A phenylalanine in the loop at the end of the target's chain marked the middle of the binding site, offering an aromatic ring beside backbone groups available for hydrogen bonding. The target was a bacterial protein containing the C-terminal domain of the capsular polysaccharide assembling protein CapF.

Target sequence: MSHEILKPSFERNDERGHFQEVLNDGHWENLIRGSMKADAVMGNHYHKKTVIFFYISRGSATIKTVNVENGERDEFRVGTSQGVILKTNESHAIKFLEESDFIMLKSLRYDAADSDTFSFPVED

Starting minibinder, 89 residues: QETEREREIKEQVKAYKQIKKLAKKYGLDFDELMQEKDDPTAALKKILSKLKGKPAAARKLLKLFSAAGFDKSKNGKAIIAALKAILKQ

Modelled complex:
């Protein structure tokens, strides 16, 4: 398994509510949040320049990866309050196991004219 | 063990690299064609133009697309349809 499962760098739960420092590292220019139904699949693509931090705030997913240069693969689960770094030249597919909420950080701004996103299927 | 799965992935990556090389031979930048875009029409038109009257190239690309798994991709399905249209001419 070549991917490290990341957990919040800090967490507090008290009478006011629940606080998490989801990530305290890296350089990020794009933040995405969303919700996905069970069995939904995101990805089946890779990036040449963009690094991604993917985090599940509620729910779970399986992730399959293939490095498009050398064929190295991985498959692992990400659960509630867990995240992972998805690397350049690594095609990934995220399949949600249940209704889930997620956060995604990307190291580059999105540009529709130059998406830095290239199809490479790894999940049906 | 996952030996068969590892072999399939290695063949997928090999096919992907072969597609890039073959597309370049016919003036197509495959990365540009497979880059995710809101409207793929320009990419599809370029394939039809560059491969018009070249059924051997279209047949090779179709075989490689299947080996790379692009028959399972929305973008890949569109390109496969364009390649098949060339073969019907």
């Amino acid at each position: 398994m070549s991917h490290e499962i990341l957990k919040p760098s800090f967490e507090r739960n008290d009478e006011r509510g629940h606080f998490q420092e989801v990530l305290n590292d890296g350089h990020w220019e794009n933040l995405i949040r969303g919700s996905m139904k069970a069995d939904a699949v995101m990805g089946n693509h890779y990036h040449k320049k963009t690094v991604i931090f993917f985090y599940i705030s509620r729910g779970s997913a399986t992730i399959k990866t293939v490095n498009v240069e050398n064929g190295e693969r991985d498959e692992f689960r990400v659960g509630t309050s867990q995240g992972v770094i998805l690397k350049t030249n690594e095609s990934h597919a995220i399949k949600f196991l249940e209704e889930s909420d997620f956060i995604m950080l990307k190291s580059l701004r999105y540009d529709a004219a130059d998406s830095d996103t290239f199809s490479f299927p790894v999940e049906d | 063990q996952e030996t068969e799965r590892e072999r399939e992935i290695k063949e997928q990556v090999k096919a992907y690299k072969q597609i890039k090389k073959l597309a370049k031979k016919y003036g197509l930048d495959f990365d540009e064609l497979m880059q995710e875009k809101d409207d793929p029409t320009a990419a599809l038109k370029k394939i039809l133009s560059k491969l018009k009257g070249k059924p051997a190239a279209a047949r090779k690309l179709l075989k490689l697309f299947s080996a790379a798994g692009f028959d399972k991709s929305k973008n890949g399905k569109a390109i496969i349809a364009a390649l098949k249209a060339i073969l019907k001419q």

That phenylalanine was F120. The binder's first helix lay across it and the target strand residues V66 and R73, while the second helix and the loop after it met target H45, K48 and the stretch from S115 to S119. All structures and binding outcomes here were estimated by computation, and none was measured. Each candidate was made from, and compared with, the best design so far, called the baseline.

## Candidate 1: Q35W

Binder Q35, in the loop after helix 2, hydrogen-bonded to target S115 and rested against F118. Changing it to tryptophan was predicted to strengthen binding. W35 kept the S115 bond and reached target A113, while binder M34 gained contact with F118. The broad indole probably covered more of the target loop without giving up hydrogen bonding. W35 was carried forward.

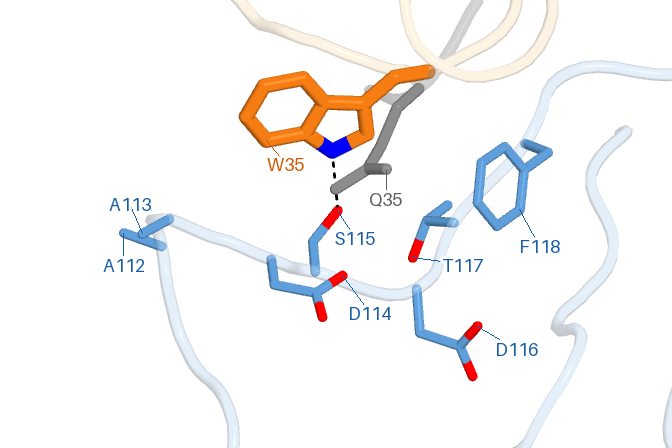
Q35W beside target A113, S115 and F118, with the old side chain gray, the new one orange and target residues blue. Dashes in these pictures mark polar contacts in a single prediction; only those that persist from model to model count as bonds in the text.

## Candidate 2: E6D, Y16R, L62K and G69N

In helix 1, binder E6 only grazed target R73, while Y16 lay against target Y46 and F120 and hydrogen-bonded to Y46 and the S119 backbone. Binder L62 in helix 4 had no lasting target contact, and loop residue G69 brushed target P121.

The combination scored above the baseline and replaced it. D6 formed a salt bridge with target R73, and R16 kept the Y46 bond while touching target V68 and F120. Binder V13 shifted from F120 to V68, but K62 and N69 added no firm contact. The salt bridge may have helped, although no single change could be credited.

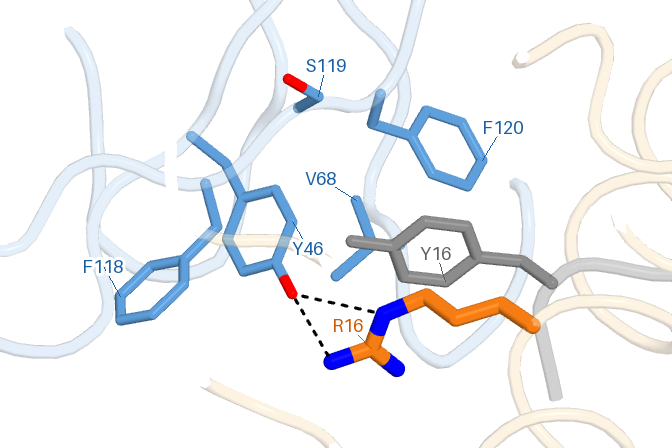
Y16R among target Y46, V68 and F120.

## Candidate 3: W35Q

Binder W35, now touching target A113, D114 and F118 and bonded to S115, was returned to glutamine. This was computed to be unfavorable, so W35 stayed. Q35 still touched D114 and F118 and bonded to the target D116 backbone, but lost A113 and S115, while binder M34 lost F118. The smaller side chain apparently covered the loop less well.

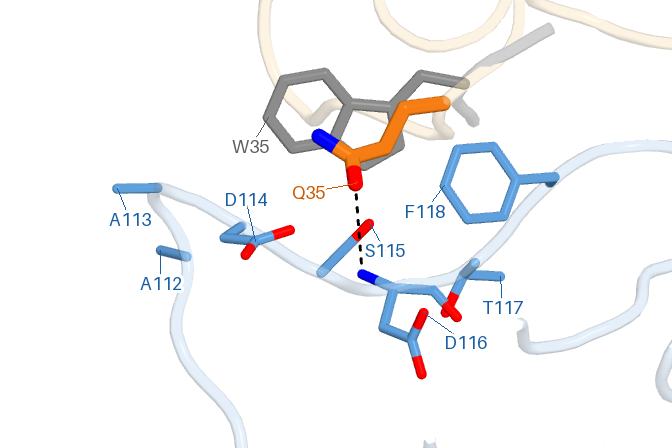
W35Q against the target loop from A112 to F118.

## Candidate 4: E36N

Asparagine replaced binder loop residue E36, which hydrogen-bonded to target H45 and S119 and paired its backbone with that of T117. The change was predicted to destabilize the complex greatly and was dropped. No reliable bound arrangement emerged. A shorter, neutral side chain may have been unable to reproduce the glutamate's bond to H45.

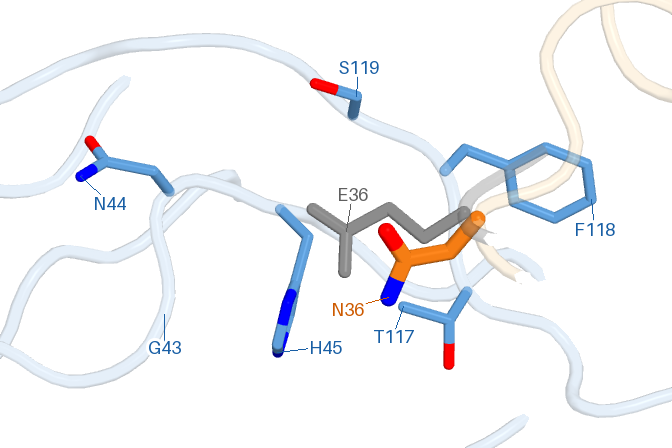
E36N near target H45, T117 and S119.

## Candidate 5: D6E, M34Q, W35Q and R59K

Binder D6 paired with target R73, and W35 covered the target loop around S115. M34, in helix 2, touched target F118 and shared a backbone hydrogen bond with S119, whereas R59 in helix 4 had no persistent partner on the target.

This candidate scored far below the baseline and could not be placed on the target with confidence. W35Q had been unfavorable alone, but the further cost could not be divided among the other changes. None was kept.

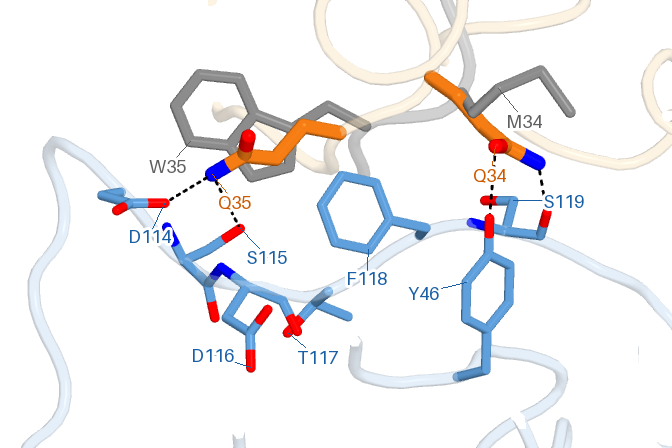
W35Q and M34Q alongside target S115, F118 and S119.

## Candidate 6: Q12F

In helix 1, binder Q12 leaned on target F120 and hydrogen-bonded to the P121 backbone. Phenylalanine here was predicted to weaken binding sharply and was rejected. The binder's placement became uncertain. Possibly the ring, unable to make that hydrogen bond, offered too little packing in return.

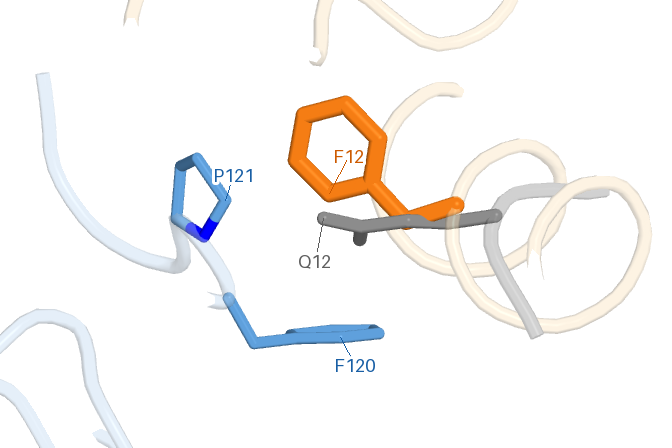
Q12F next to target F120 and P121.

## Candidate 7: Q12W

The same glutamine, with its contacts to target F120 and P121, was next changed to tryptophan. This was predicted to stabilize the complex, and W12 joined the baseline. It gave up the P121 bond but lay against both F120 and target V122. Its longer reach plausibly repaid the lost bond where phenylalanine could not, a reminder that aromatic residues are not interchangeable.

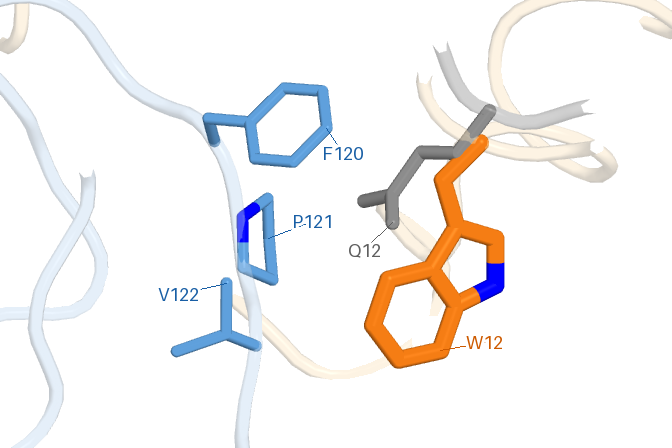
Q12W with target F120, P121 and V122.

## Candidate 8: I9V

Binder I9, in helix 1, sat against target V66, G71 and R73. With valine in its place, the candidate scored about level with the baseline, and I9 was retained. V9 touched the same residues, suggesting that the extra carbon mattered little. New hydrogen bonds from binder T3 to R73 and from binder K72 to the target D124 backbone brought no net gain.

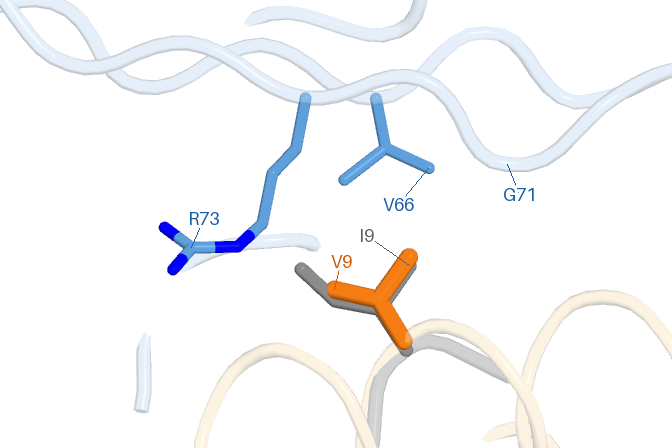
I9V facing target V66, G71 and R73.

## Candidate 9: W12F, K17E, Q18L and M34F

In helix 1, binder W12 spanned target F120 and V122, K17 skimmed target E69, and Q18 made no sustained contact. Binder M34 met target F118 and S119. Together, the changes were computed to be strongly unfavorable and were discarded. No dependable model of the complex resulted. Phenylalanine at position 12 was a reasonable suspect, given candidate 6, but the others could also have contributed.

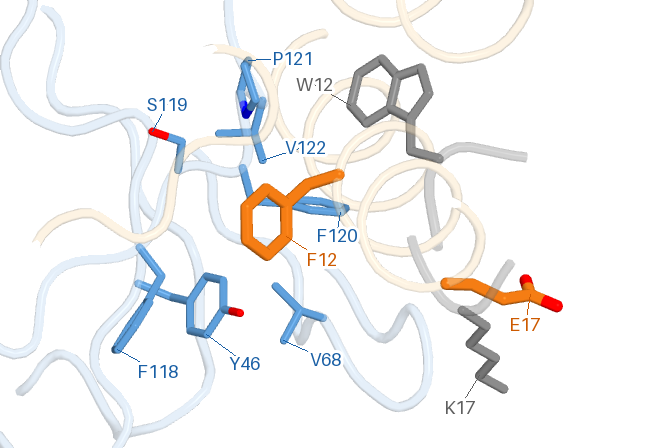
W12F and K17E, with the candidate laid onto the baseline's pose, near target V68, F120 and V122.

## Candidate 10: D6E, W12F, W35Q and E36V

Binder D6 paired with target R73, and W12 touched target F120 and V122. In the binder loop, W35 met target S115 and F118, and E36 bonded to target H45 and T117.

A large loss of binding was predicted, and the baseline stood. E6 preserved the salt bridge, but F12 touched F120 and P121 without reaching V122. Q35 bonded to target D114 instead of S115, and V36 kept the T117 backbone bond but lost H45. Several of these losses probably added together.

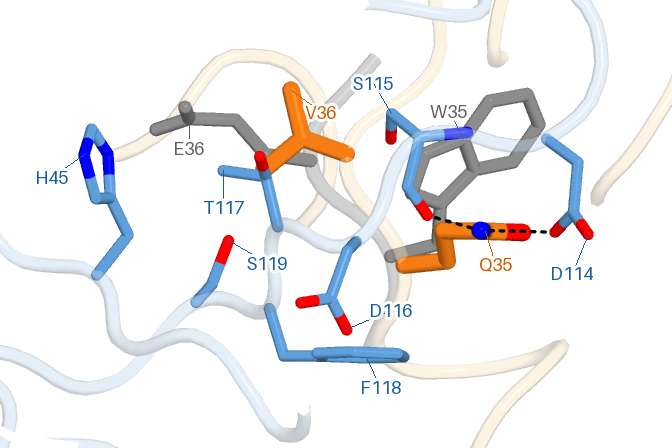
E36V and W35Q beside target H45, D114, T117 and F118.

## Candidate 11: W35Q

The return to glutamine was repeated with W12 present, in a baseline where binder W35 bonded to target S115 and touched F118. It scored below the baseline, so tryptophan remained. Q35 kept both contacts and added a bond to target D114, while contacts shifted along helix 1. The local contacts did not explain the decline, but tryptophan had now been preferred in three backgrounds.

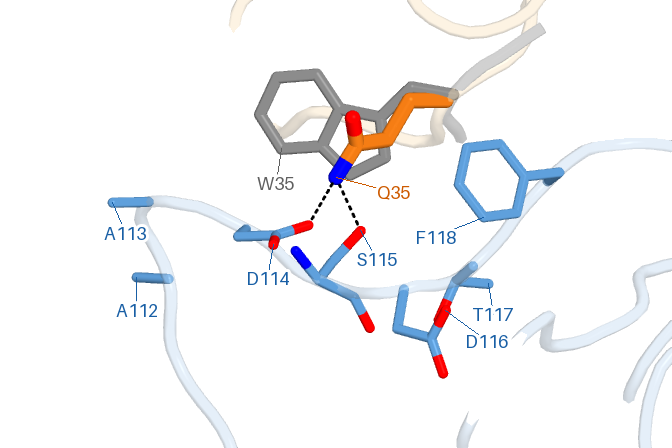
W35Q near target D114, S115 and F118.

## Candidate 12: K72Y

Tyrosine replaced K72, a binder loop residue in only glancing contact with target D124. The change was computed to be highly unfavorable and was not adopted. Y72 settled against target P121, while binder R16 lost target Y46 and V68 and bonded to the S119 backbone. The new contact may have come at the price of a poorer fit elsewhere.

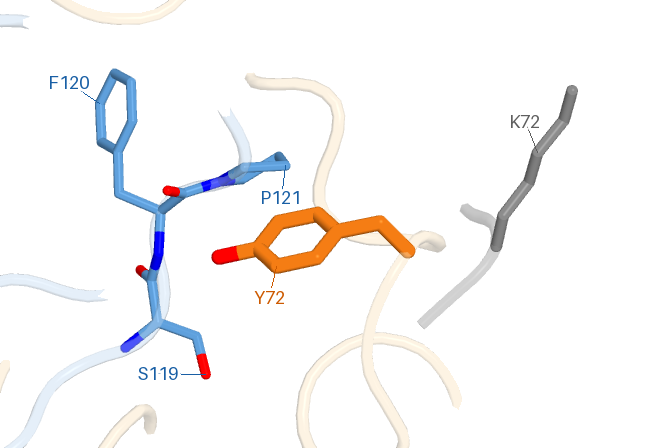
K72Y, with the old binder laid onto the new pose, beside target S119, F120 and P121.

## Candidate 13: D6F, R16L, E36L and K72I

Four charged binder residues became hydrophobic. D6 had paired with target R73, R16 had bonded to target Y46, E36 had bonded to target H45, and K72 had brushed target D124. The set was predicted to destabilize the complex severely and was dropped. No clear binding mode was found. Removing several polar interactions at once was a likely cause, though their shares were unknown.

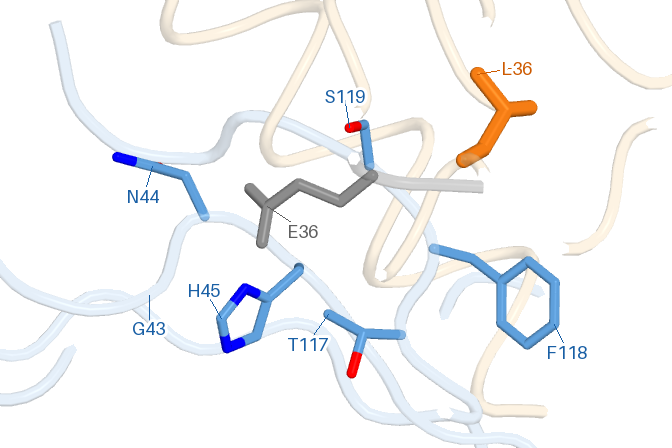
E36L, with the candidate laid onto the baseline's pose, near target H45 and T117.

## Candidate 14: D6W

Binder D6, the salt-bridge partner of target R73, was changed to tryptophan. The candidate scored far below the baseline, and D6 stayed. Its new contacts could not be modelled reliably. Since the original glutamate had been tolerated while hardly touching R73, the indole's bulk or the missing negative charge may have mattered beyond the salt bridge itself.

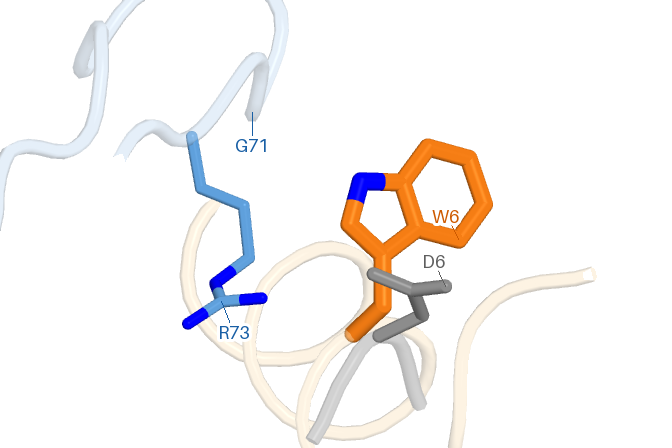
D6W next to target G71 and R73.

## Candidate 15: N69V

Binder loop residue N69 lightly touched target P121, V122 and E123. Valine there was predicted to weaken binding greatly, so N69 was kept. V69 still grazed P121, and the contacts offered little explanation. One possibility was that the loop needed a backbone shape open to asparagine and the original glycine but difficult for branched valine.

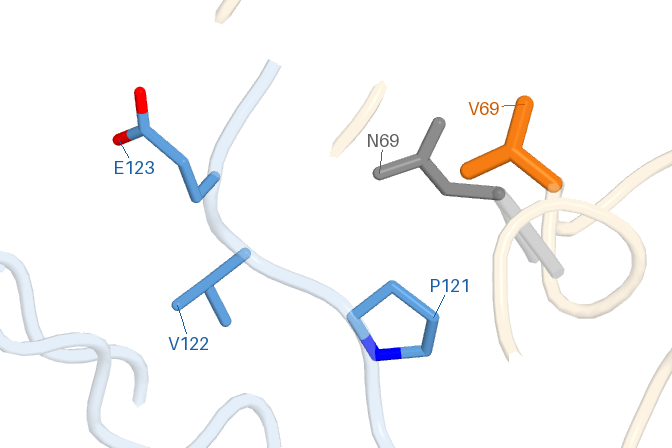
N69V alongside target P121, V122 and E123.

## Candidate 16: R5I, V13I, K17M and D31F

Binder R5 lay near the like charges of target K64 and R73, yet packed against R73 and bonded to the target V122 backbone. Further along helix 1, V13 touched target V68 and K17 skimmed target E69. In helix 2, D31 formed a salt bridge with target K48 and touched F118.

The combination was computed to be very unfavorable and was rejected, with no trustworthy bound structure. Any relief of repulsion at position 5 was presumably outweighed by lost polar bonds or added bulk.

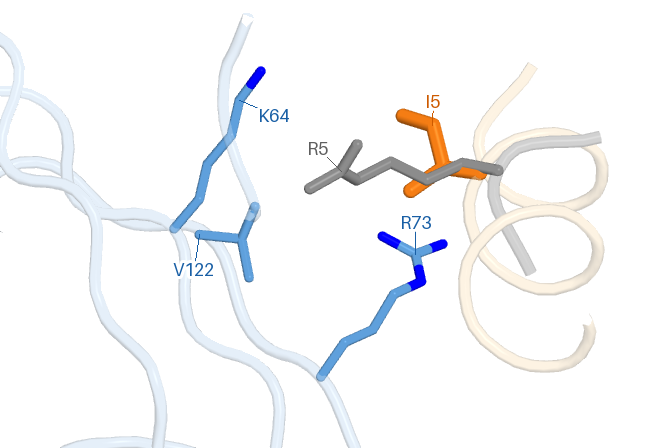
R5I, with the candidate laid onto the baseline's pose, near target K64, R73 and V122.

## The resulting design

Candidate 7 was the best overall. Carrying E6D, Q12W, Y16R, Q35W, L62K and G69N, it scored far above the starting design and had a confidently predicted interface.

Final sequence: QETERDREIKEWVKARKQIKKLAKKYGLDFDELMWEKDDPTAALKKILSKLKGKPAAARKLKKLFSAANFDKSKNGKAIIAALKAILKQ

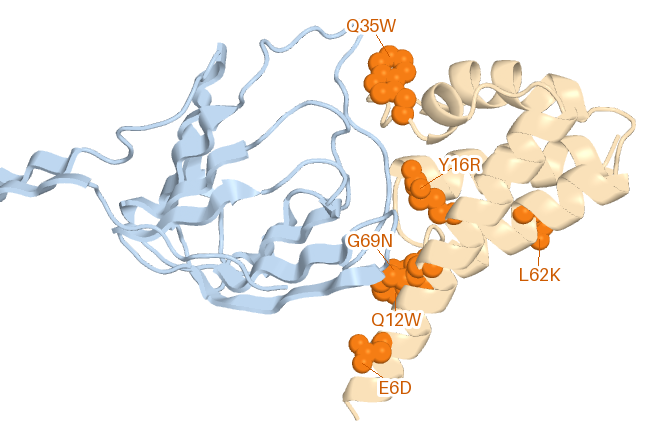
The whole final complex, with the target pale blue, the binder pale orange and side chains that differ from the start as orange spheres.

Along helix 1, the predictions favored tryptophan at binder position 12 to span target F120 and V122, and either isoleucine or valine at 9 against target V66. The best design also placed aspartate at 6 opposite target R73 and arginine at 16 beside target Y46, although these arrived together.

Along the target loop, they favored tryptophan over glutamine at binder position 35, and glutamate at 36 to reach target H45. Binder D31 and M34 supplied the salt bridge to target K48 and the backbone bond to target S119, but neither was changed alone.

The changes to avoid, by these predictions, were phenylalanine at binder position 12, asparagine at 36, tryptophan at 6 and wholesale replacement of charged contacts with hydrophobic ones. Even at the edge of the interface, the predictions strongly favored binder N69 over valine and K72 over tyrosine.